# Nanobody replacements at the interface with a Spirosoma TonB family protein

The target is a TonB family C-terminal domain-containing protein from Spirosoma.

Target sequence: MMTFQTVRKSMLLLIASLFIGTMTACSQGSSLIKSVQPSEHAEPHEEIFTVVETPPSFPGGMDRFSDYIHQNLRYPADAIKNKVEGRVFVSFLVMYNGRLQDVTVLRGYGYGMNEEAVRLVQSMPSWIPGKQAGRPVNVKYNVVIPFELSSVK

Starting nanobody, numbered sequentially along the chain: QVQLVESGGSLVQPGGSLRLSCAASGRTGSLWAMGWFRQAPGKEREFVAAINLYVNSTNYADSAKGRFTLSRDNTKNTVYLQMNSLKPDDTAVYYCAAGGSSGTLRRPEEYDYWGQGTQVTVSS

This is the structural model for those sequences.
Amino acid sequence: MMTFQTVRKSMLLLIASLFIGTMTACSQGSSLIKSVQPSEHAEPHEEIFTVVETPPSFPGGMDRFSDYIHQNLRYPADAIKNKVEGRVFVSFLVMYNGRLQDVTVLRGYGYGMNEEAVRLVQSMPSWIPGKQAGRPVNVKYNVVIPFELSSVK
Amino acid sequence: QVQLVESGGSLVQPGGSLRLSCAASGRTGSLWAMGWFRQAPGKEREFVAAINLYVNSTNYADSAKGRFTLSRDNTKNTVYLQMNSLKPDDTAVYYCAAGGSSGTLRRPEEYDYWGQGTQVTVSS
Repeated sequence: MMTFQTVRKSMLLLIASLFIGTMTACSQGSSLIKSVQPSEHAEPHEEIFTVVETPPSFPGGMDRFSDYIHQNLRYPADAIKNKVEGRVFVSFLVMYNGRLQDVTVLRGYGYGMNEEAVRLVQSMPSWIPGKQAGRPVNVKYNVVIPFELSSVK
Repeated sequence: QVQLVESGGSLVQPGGSLRLSCAASGRTGSLWAMGWFRQAPGKEREFVAAINLYVNSTNYADSAKGRFTLSRDNTKNTVYLQMNSLKPDDTAVYYCAAGGSSGTLRRPEEYDYWGQGTQVTVSS
């Protein structure tokens, strides 16, 4: 079933472009870009965004992200033995070409769960990059990797 | 794979109160945030309040501060919006949203899942 997310994301992308337009105005691009630029110089695709018109996404949508976790999570033996459950919070960059970089655990539990969360993210297919003014950009993104003992196979 | 169901929308008089609830079901373990947006006829959908499930912090639109309180049921995937001192300008369809994302939590595109909405009408 096509979800409200698909339709709403399309509509909301148009609204978001006005909010972030100061970084993407093509008619003012070269002069505004230089006046707002990072301290030293801008390599192509080195800027990192946290708010963009089109957020990055897992291929096929975030339901597919949940399927990926469900199908690929290896619950660590130490976590099972000690009955540890929890949500591991992971940050990473979704690059303009869809590759993932700089995978970092923001909050975790030990017992091998942090290492497994990192493995899961690093093993993902390339993501659909975020977009600003119709162009792919690098975006910092956060996800939750849930460890629930009821899911142990 | 997350479904959101809102309830609690009603007709009230100015100065009255309502409590909205949003129950999330499905694969909710990956959700980063839950929140409320509203849309009045002829207007854009606007942010009301959201909770960051990472640090359990809440964020409110200026129009909601001091009057609305977002809370969460620790034992369920349910969030509540307690709305006090309601004004005719609060009349809108209220939508629950949830997602795994980063950013300000104030933008609709940061949310992956949406409810069908519940009507709140404050008589003028």

All structures and changes in binding described here come from computation, not experiment.

## CDR1 and CDR2 near the target helix and Arg87

R27Q scores far below the starting design. In CDR1, Arg27 forms a salt bridge with Asp67 of the target helix, hydrogen-bonds to the Ser66 backbone and lies against Ser66 and His70. The glutamine variant cannot be placed reliably, plausibly because a shorter, neutral side chain loses the charge pairing.

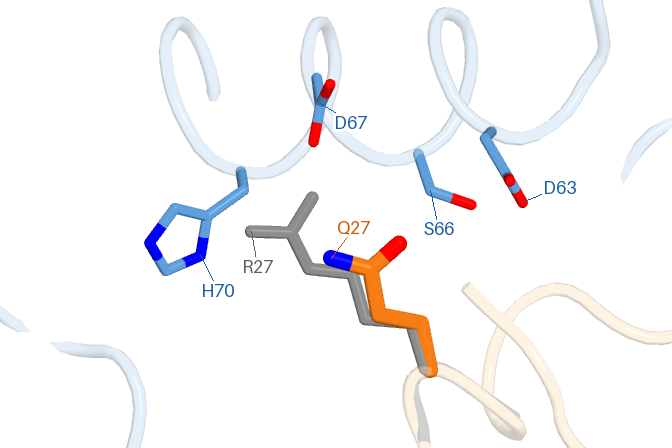
R27Q overlaid on the earlier pose, with the old side chain gray, the new one orange and target Asp63, Ser66, Asp67 and His70 blue. Here and below, any dashes link polar atoms that lie close in one sampled model; the text goes by what most predictions agree on, which may be fewer bonds.

With L53Y, predicted binding is improved. At this CDR2 position, leucine and tyrosine both only graze target Arg87, Phe89 and Arg107, so the contacts do not explain the gain. This candidate becomes the working design.

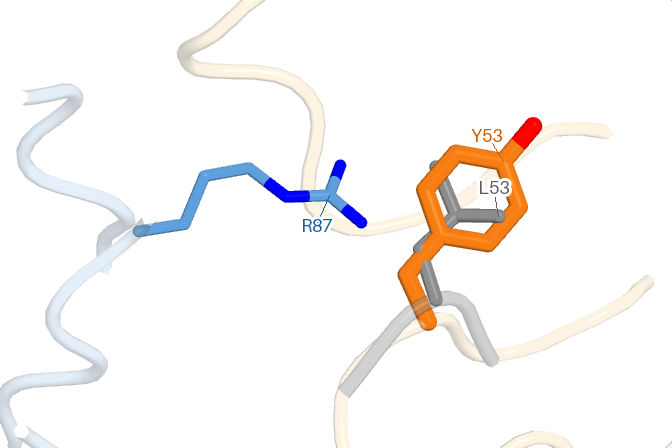
L53Y beside target Arg87.

## CDR1 and CDR3 along the target strands and loop

L31R+S101Y+D112P is predicted to be very harmful. In the working design, Leu31 brushes target Val144, Ser101 brushes Tyr141 and Asn142, and Asp112 rests on Met62. No dependable complex emerges for the candidate. Proline may constrain CDR3, but the three effects cannot be separated.

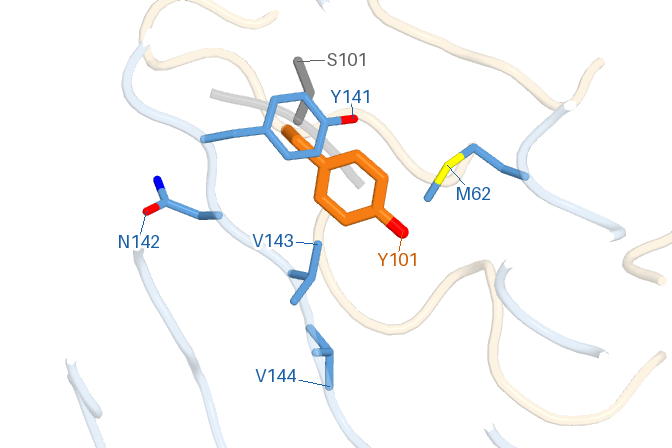
S101Y overlaid on the earlier pose, near target Met62, Tyr141 and Val143.

R107K sharply reduces predicted binding. The binder's Arg107, in CDR3, hydrogen-bonds to the backbone of target loop residues Val52 and Glu53, whereas the lysine variant's placement is uncertain. Lysine keeps the charge, which suggests that arginine's reach and branched array of hydrogen-bond donors matter here.

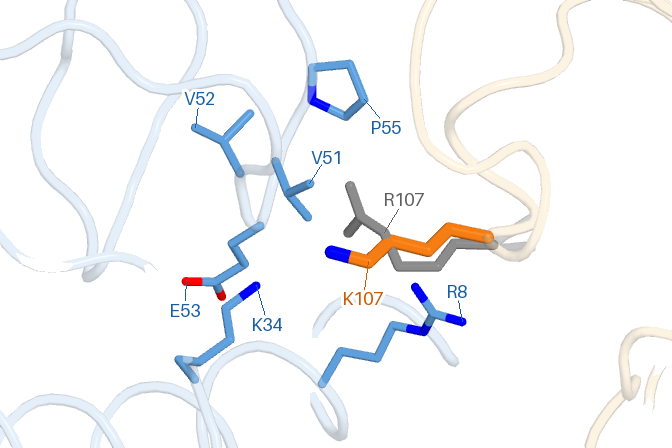
R107K superimposed on the earlier pose, beside target Val51, Val52, Glu53 and Pro55.

The candidate L31H+G100V+Y113W scores far below the working design. His31 grazes target Arg87 as well as Val144. Val100 meets target Met62, Phe65 and Val143, where glycine only skimmed Tyr141. Trp113 keeps tyrosine's packing and hydrogen bond with target Asp63 and adds Met62. Elsewhere, binder Arg27 gains packing against Asp67, while binder Gly103 loses its backbone hydrogen bond to Thr50. The contacts mostly grow, and offer no clear reason for the decline.

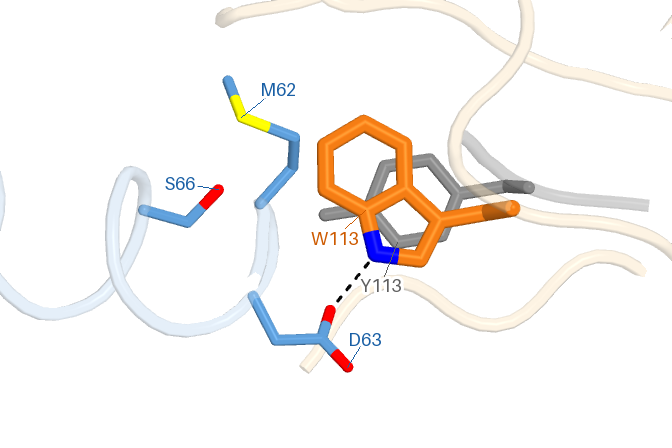
Y113W with target Met62, Asp63 and Ser66.

On its own, L31T is predicted to be strongly harmful. Leu31 has only marginal contact with target Val144, yet threonine leaves the binding orientation unresolved. Direct contacts do not account for this; leucine may instead support the shape of CDR1.

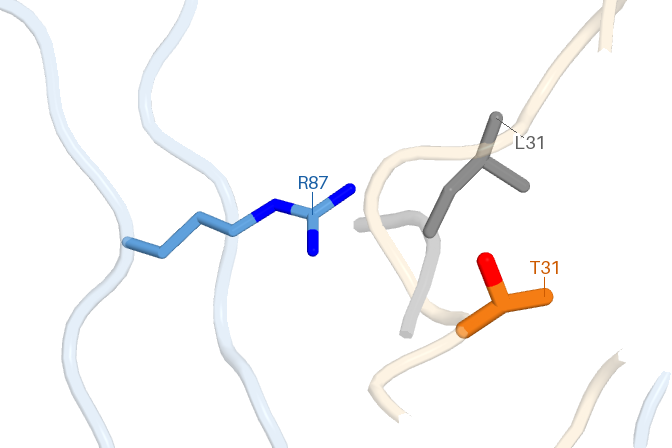
L31T near target Arg87.

For L31I+Y53L+P108A, predicted binding is greatly reduced. Binder Leu31 and Tyr53 touch the target lightly and Pro108 has no persistent contact, but the candidate has no trustworthy pose. Y53L undoes the earlier gain, and the other replacements might disturb loop conformation.

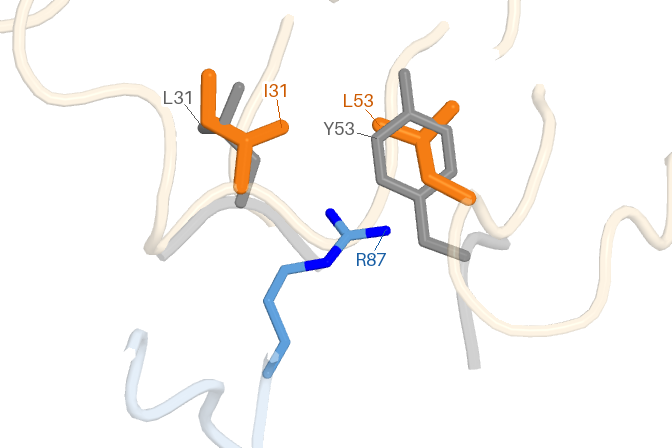
Y53L and L31I overlaid on the earlier pose, near target Arg87.

W32R+G103Q+R107Y scores far below the working design. Binder Trp32 covers target strand residues Phe89, Asn142, Val143 and Val144, while binder Gly103 and Arg107 hydrogen-bond to the target backbone at Thr50, Val52 and Glu53. The new complex is not modelled with confidence. A charge probably suits the largely nonpolar Trp32 site poorly, although any of the replacements could contribute.

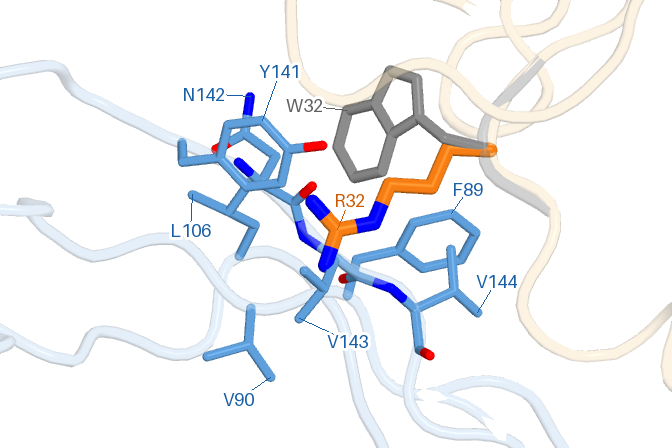
W32R superimposed on the earlier pose, facing target Phe89, Asn142, Val143 and Val144.

## The surfaces around target Met62 and Phe89

S30V+V55W+S101W is predicted to be helpful. Ser101 only skimmed target Tyr141 and Asn142, whereas Trp101 nestles among Phe58, Met62, Phe65, Trp127, Tyr141 and Val143. Val30 keeps serine's contact with target Phe65 and adds Met62 and Pro146. Neither residue at binder position 55 makes a lasting contact. Binder Ser102 gains packing against Asn142, and Gly103 loses its bond to target Thr50. Burial of nonpolar surface is a likely source of the gain, though no replacement is tested alone. All three are carried forward.

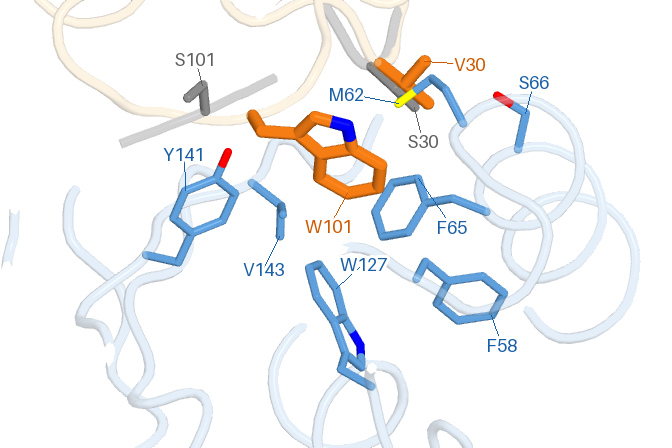
S101W and S30V among target Phe58, Met62, Phe65, Trp127, Tyr141 and Val143.

Y53Q+E109I+D112N scores above the working design. Gln53 hydrogen-bonds to target Arg87, which tyrosine only grazed. Ile109 and Asn112 keep their predecessors' contacts with target Pro55 and Met62, respectively, and Trp101 now also reaches target Ser57. Both the new bond and the removal of charges beside nonpolar residues may help. The working design takes on all three replacements.

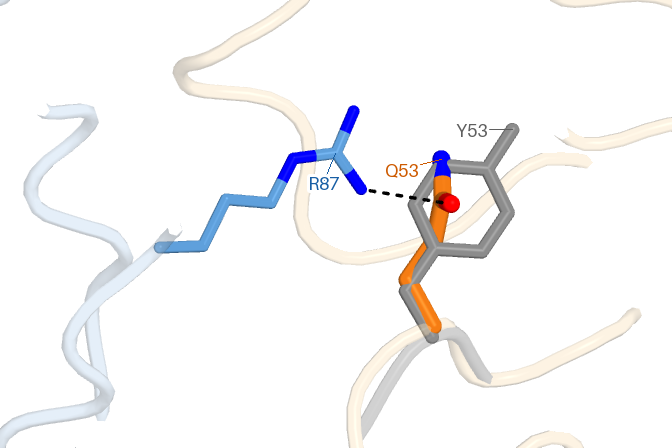
Y53Q beside target Arg87.

Predicted binding is much reduced by Q53M+Y54R+N112A. Binder Tyr54 lies against target Phe89, Leu106 and Arg107, with a backbone hydrogen bond to the last, while Gln53 bonds to target Arg87 and Asn112 meets target Met62. The candidate cannot be positioned reliably. Methionine lacks glutamine's amide, and Arg54 may be repelled by the target's Arg107, but neither effect is isolated.

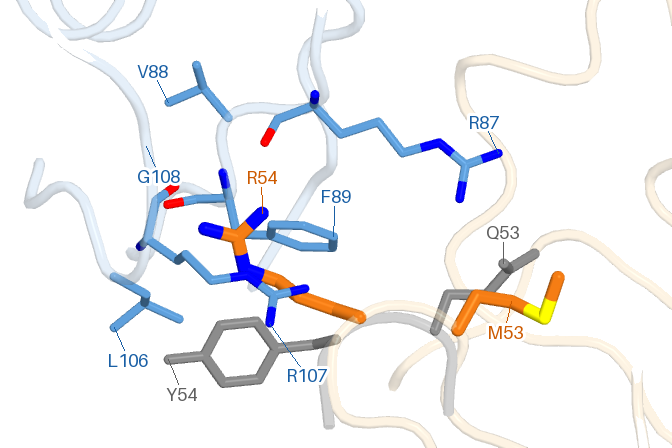
Y54R and Q53M overlaid on the earlier pose, near target Arg87, Phe89, Leu106 and Arg107.

The combination W32Y+N112I+Y113K is predicted to be very harmful. It shrinks the aromatic ring over target Phe89 and Val144 and replaces two neighbours of target Met62, including Tyr113, which also hydrogen-bonds to target Asp63. No convincing pose results, so lost aromatic packing remains only a possible explanation.

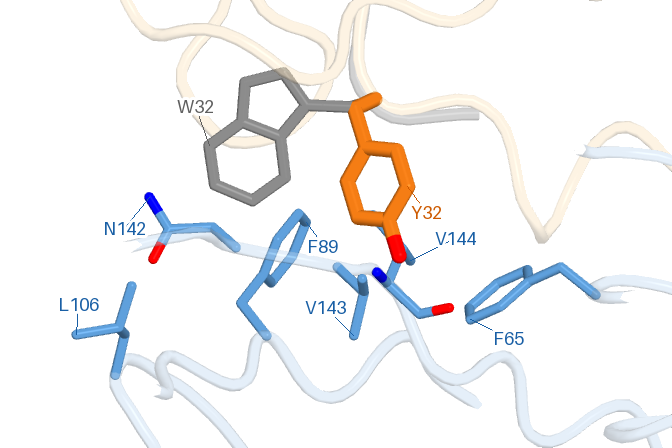
W32Y superimposed on the earlier pose, with target Phe89, Asn142, Val143 and Val144.

## The target's Asn142 strand and helix face

S102L scores below the working design. In CDR3, Ser102 hydrogen-bonds through its backbone to target Tyr141 and Asn142, and through its hydroxyl to both the backbone and side chain of Asn142. Leucine retains only the packing against Asn142, suggesting that nonpolar bulk cannot make up for this network.

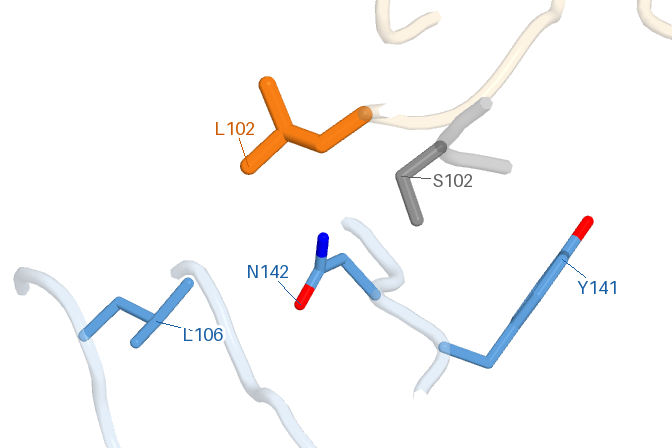
S102L with target Leu106, Tyr141 and Asn142.

With N112L, predicted binding is greatly reduced. Asn112 sits against target Met62, and the leucine variant has no well-defined placement. A methionine neighbour might seem to invite leucine, so this contact does not explain the result. A small polar residue may help CDR3 hold its conformation.

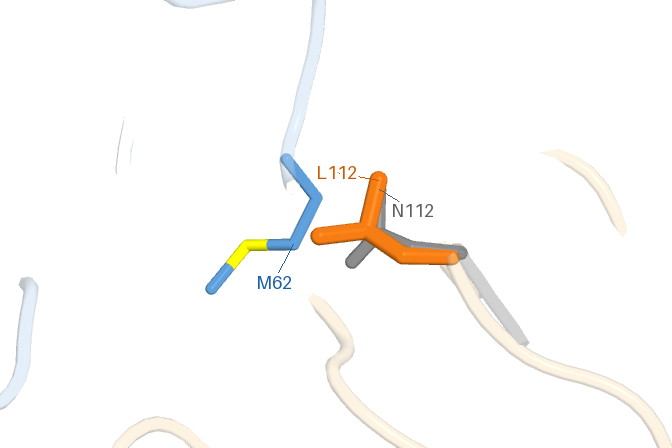
N112L overlaid on the earlier pose, beside target Met62.

V30S+I109S+N112D is predicted to be strongly harmful. Ser30 keeps target Phe65 but gives up Met62 and Pro146. Ser109 only brushes target Glu53 and Pro55, where isoleucine rested on the proline. Asp112 still meets target Met62, while Trp101 loses target Ser57 and Gly61. Thinner packing at several sites is a plausible cause.

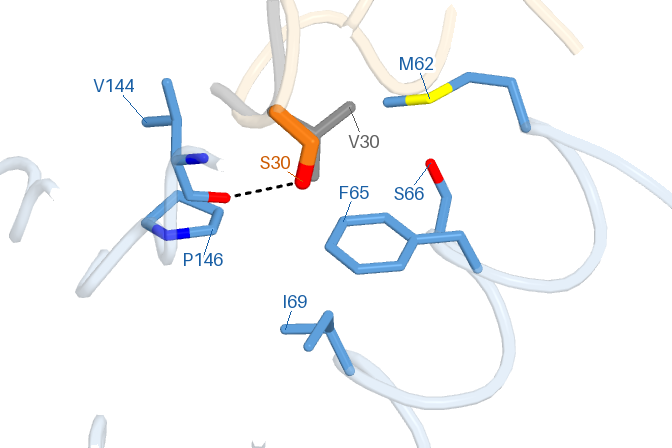
V30S near target Met62, Phe65 and Pro146.

The candidate R27Y+V30S+N112S scores far below the working design. It removes the arginine paired with target Asp67, the valine against Met62, Phe65 and Pro146, and the asparagine beside Met62. Its binding orientation is uncertain. The result is consistent with R27Q, although it cannot be assigned to position 27 alone.

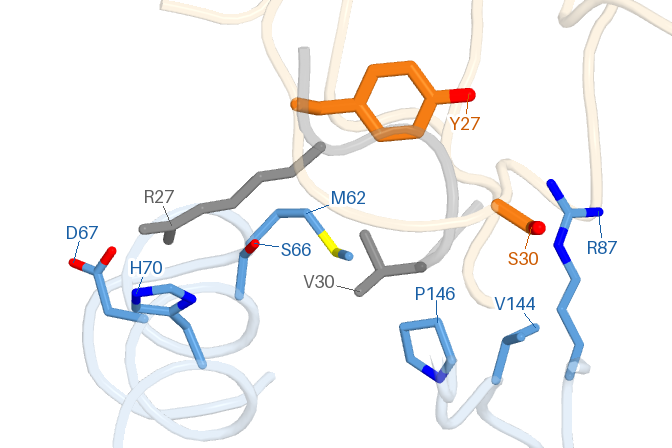
V30S and R27Y superimposed on the earlier pose, near target Met62, Asp67, His70 and Pro146.

S102G reduces predicted binding. Glycine loses serine's hydrogen bonds to target Tyr141 and Asn142 and keeps only a faint contact with Tyr141. Since both a larger and a smaller residue score below serine, its hydroxyl probably helps hold CDR3 against this strand.

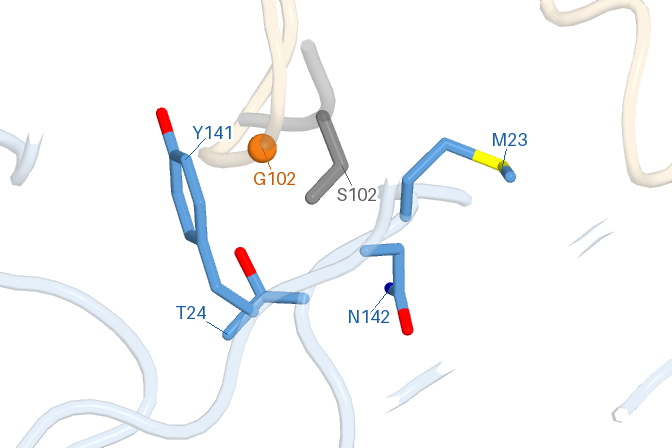
S102G beside target Tyr141 and Asn142.

## The whole interface

The best design overall is the working design established by Y53Q+E109I+D112N. It differs from the start by S30V+L53Q+V55W+S101W+E109I+D112N, scores far above it and has a confidently predicted interface.

Final sequence: QVQLVESGGSLVQPGGSLRLSCAASGRTGVLWAMGWFRQAPGKEREFVAAINQYWNSTNYADSAKGRFTLSRDNTKNTVYLQMNSLKPDDTAVYYCAAGGWSGTLRRPIEYNYWGQGTQVTVSS

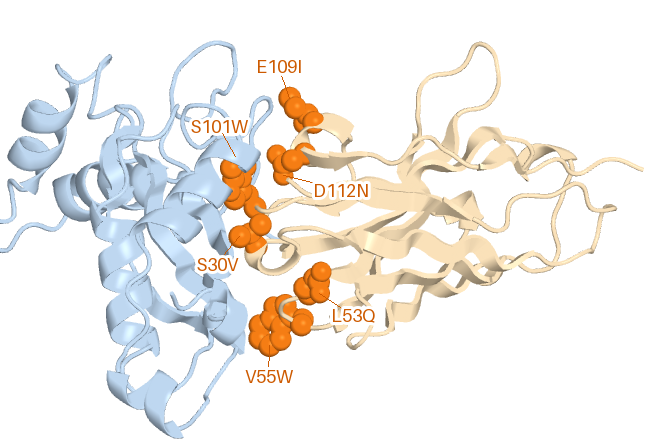
The final complex, with the target pale blue, the binder pale orange and side chains that differ from the start as orange spheres.

The predictions favor a binder that covers the nonpolar surfaces of the target's helix and strands. Binder Trp101 fills the site lined by Phe58, Met62, Phe65, Trp127, Tyr141 and Val143, with a compact Val30 nearby and Ile109 on target Pro55, although each is supported only as part of a combination. Large aromatics at binder positions 32 and 54 cover the strands around target Phe89, and Tyr113 meets target Met62 and Asp63.

Around this packing, the predictions favor specific polar side chains: arginine at binder position 27 for target Asp67, arginine at 107 for the Val52 and Glu53 backbone, and serine at 102 for the Asn142 strand. Glutamine at 53 supplies a partner for target Arg87, and asparagine suits position 112.

The single replacements argue against neutralizing binder Arg27, exchanging its Arg107 for lysine, removing the Ser102 hydroxyl or placing leucine at 112. Binder Leu31 is also best retained: despite its slight contact with the target, every candidate that replaces it has greatly reduced predicted binding.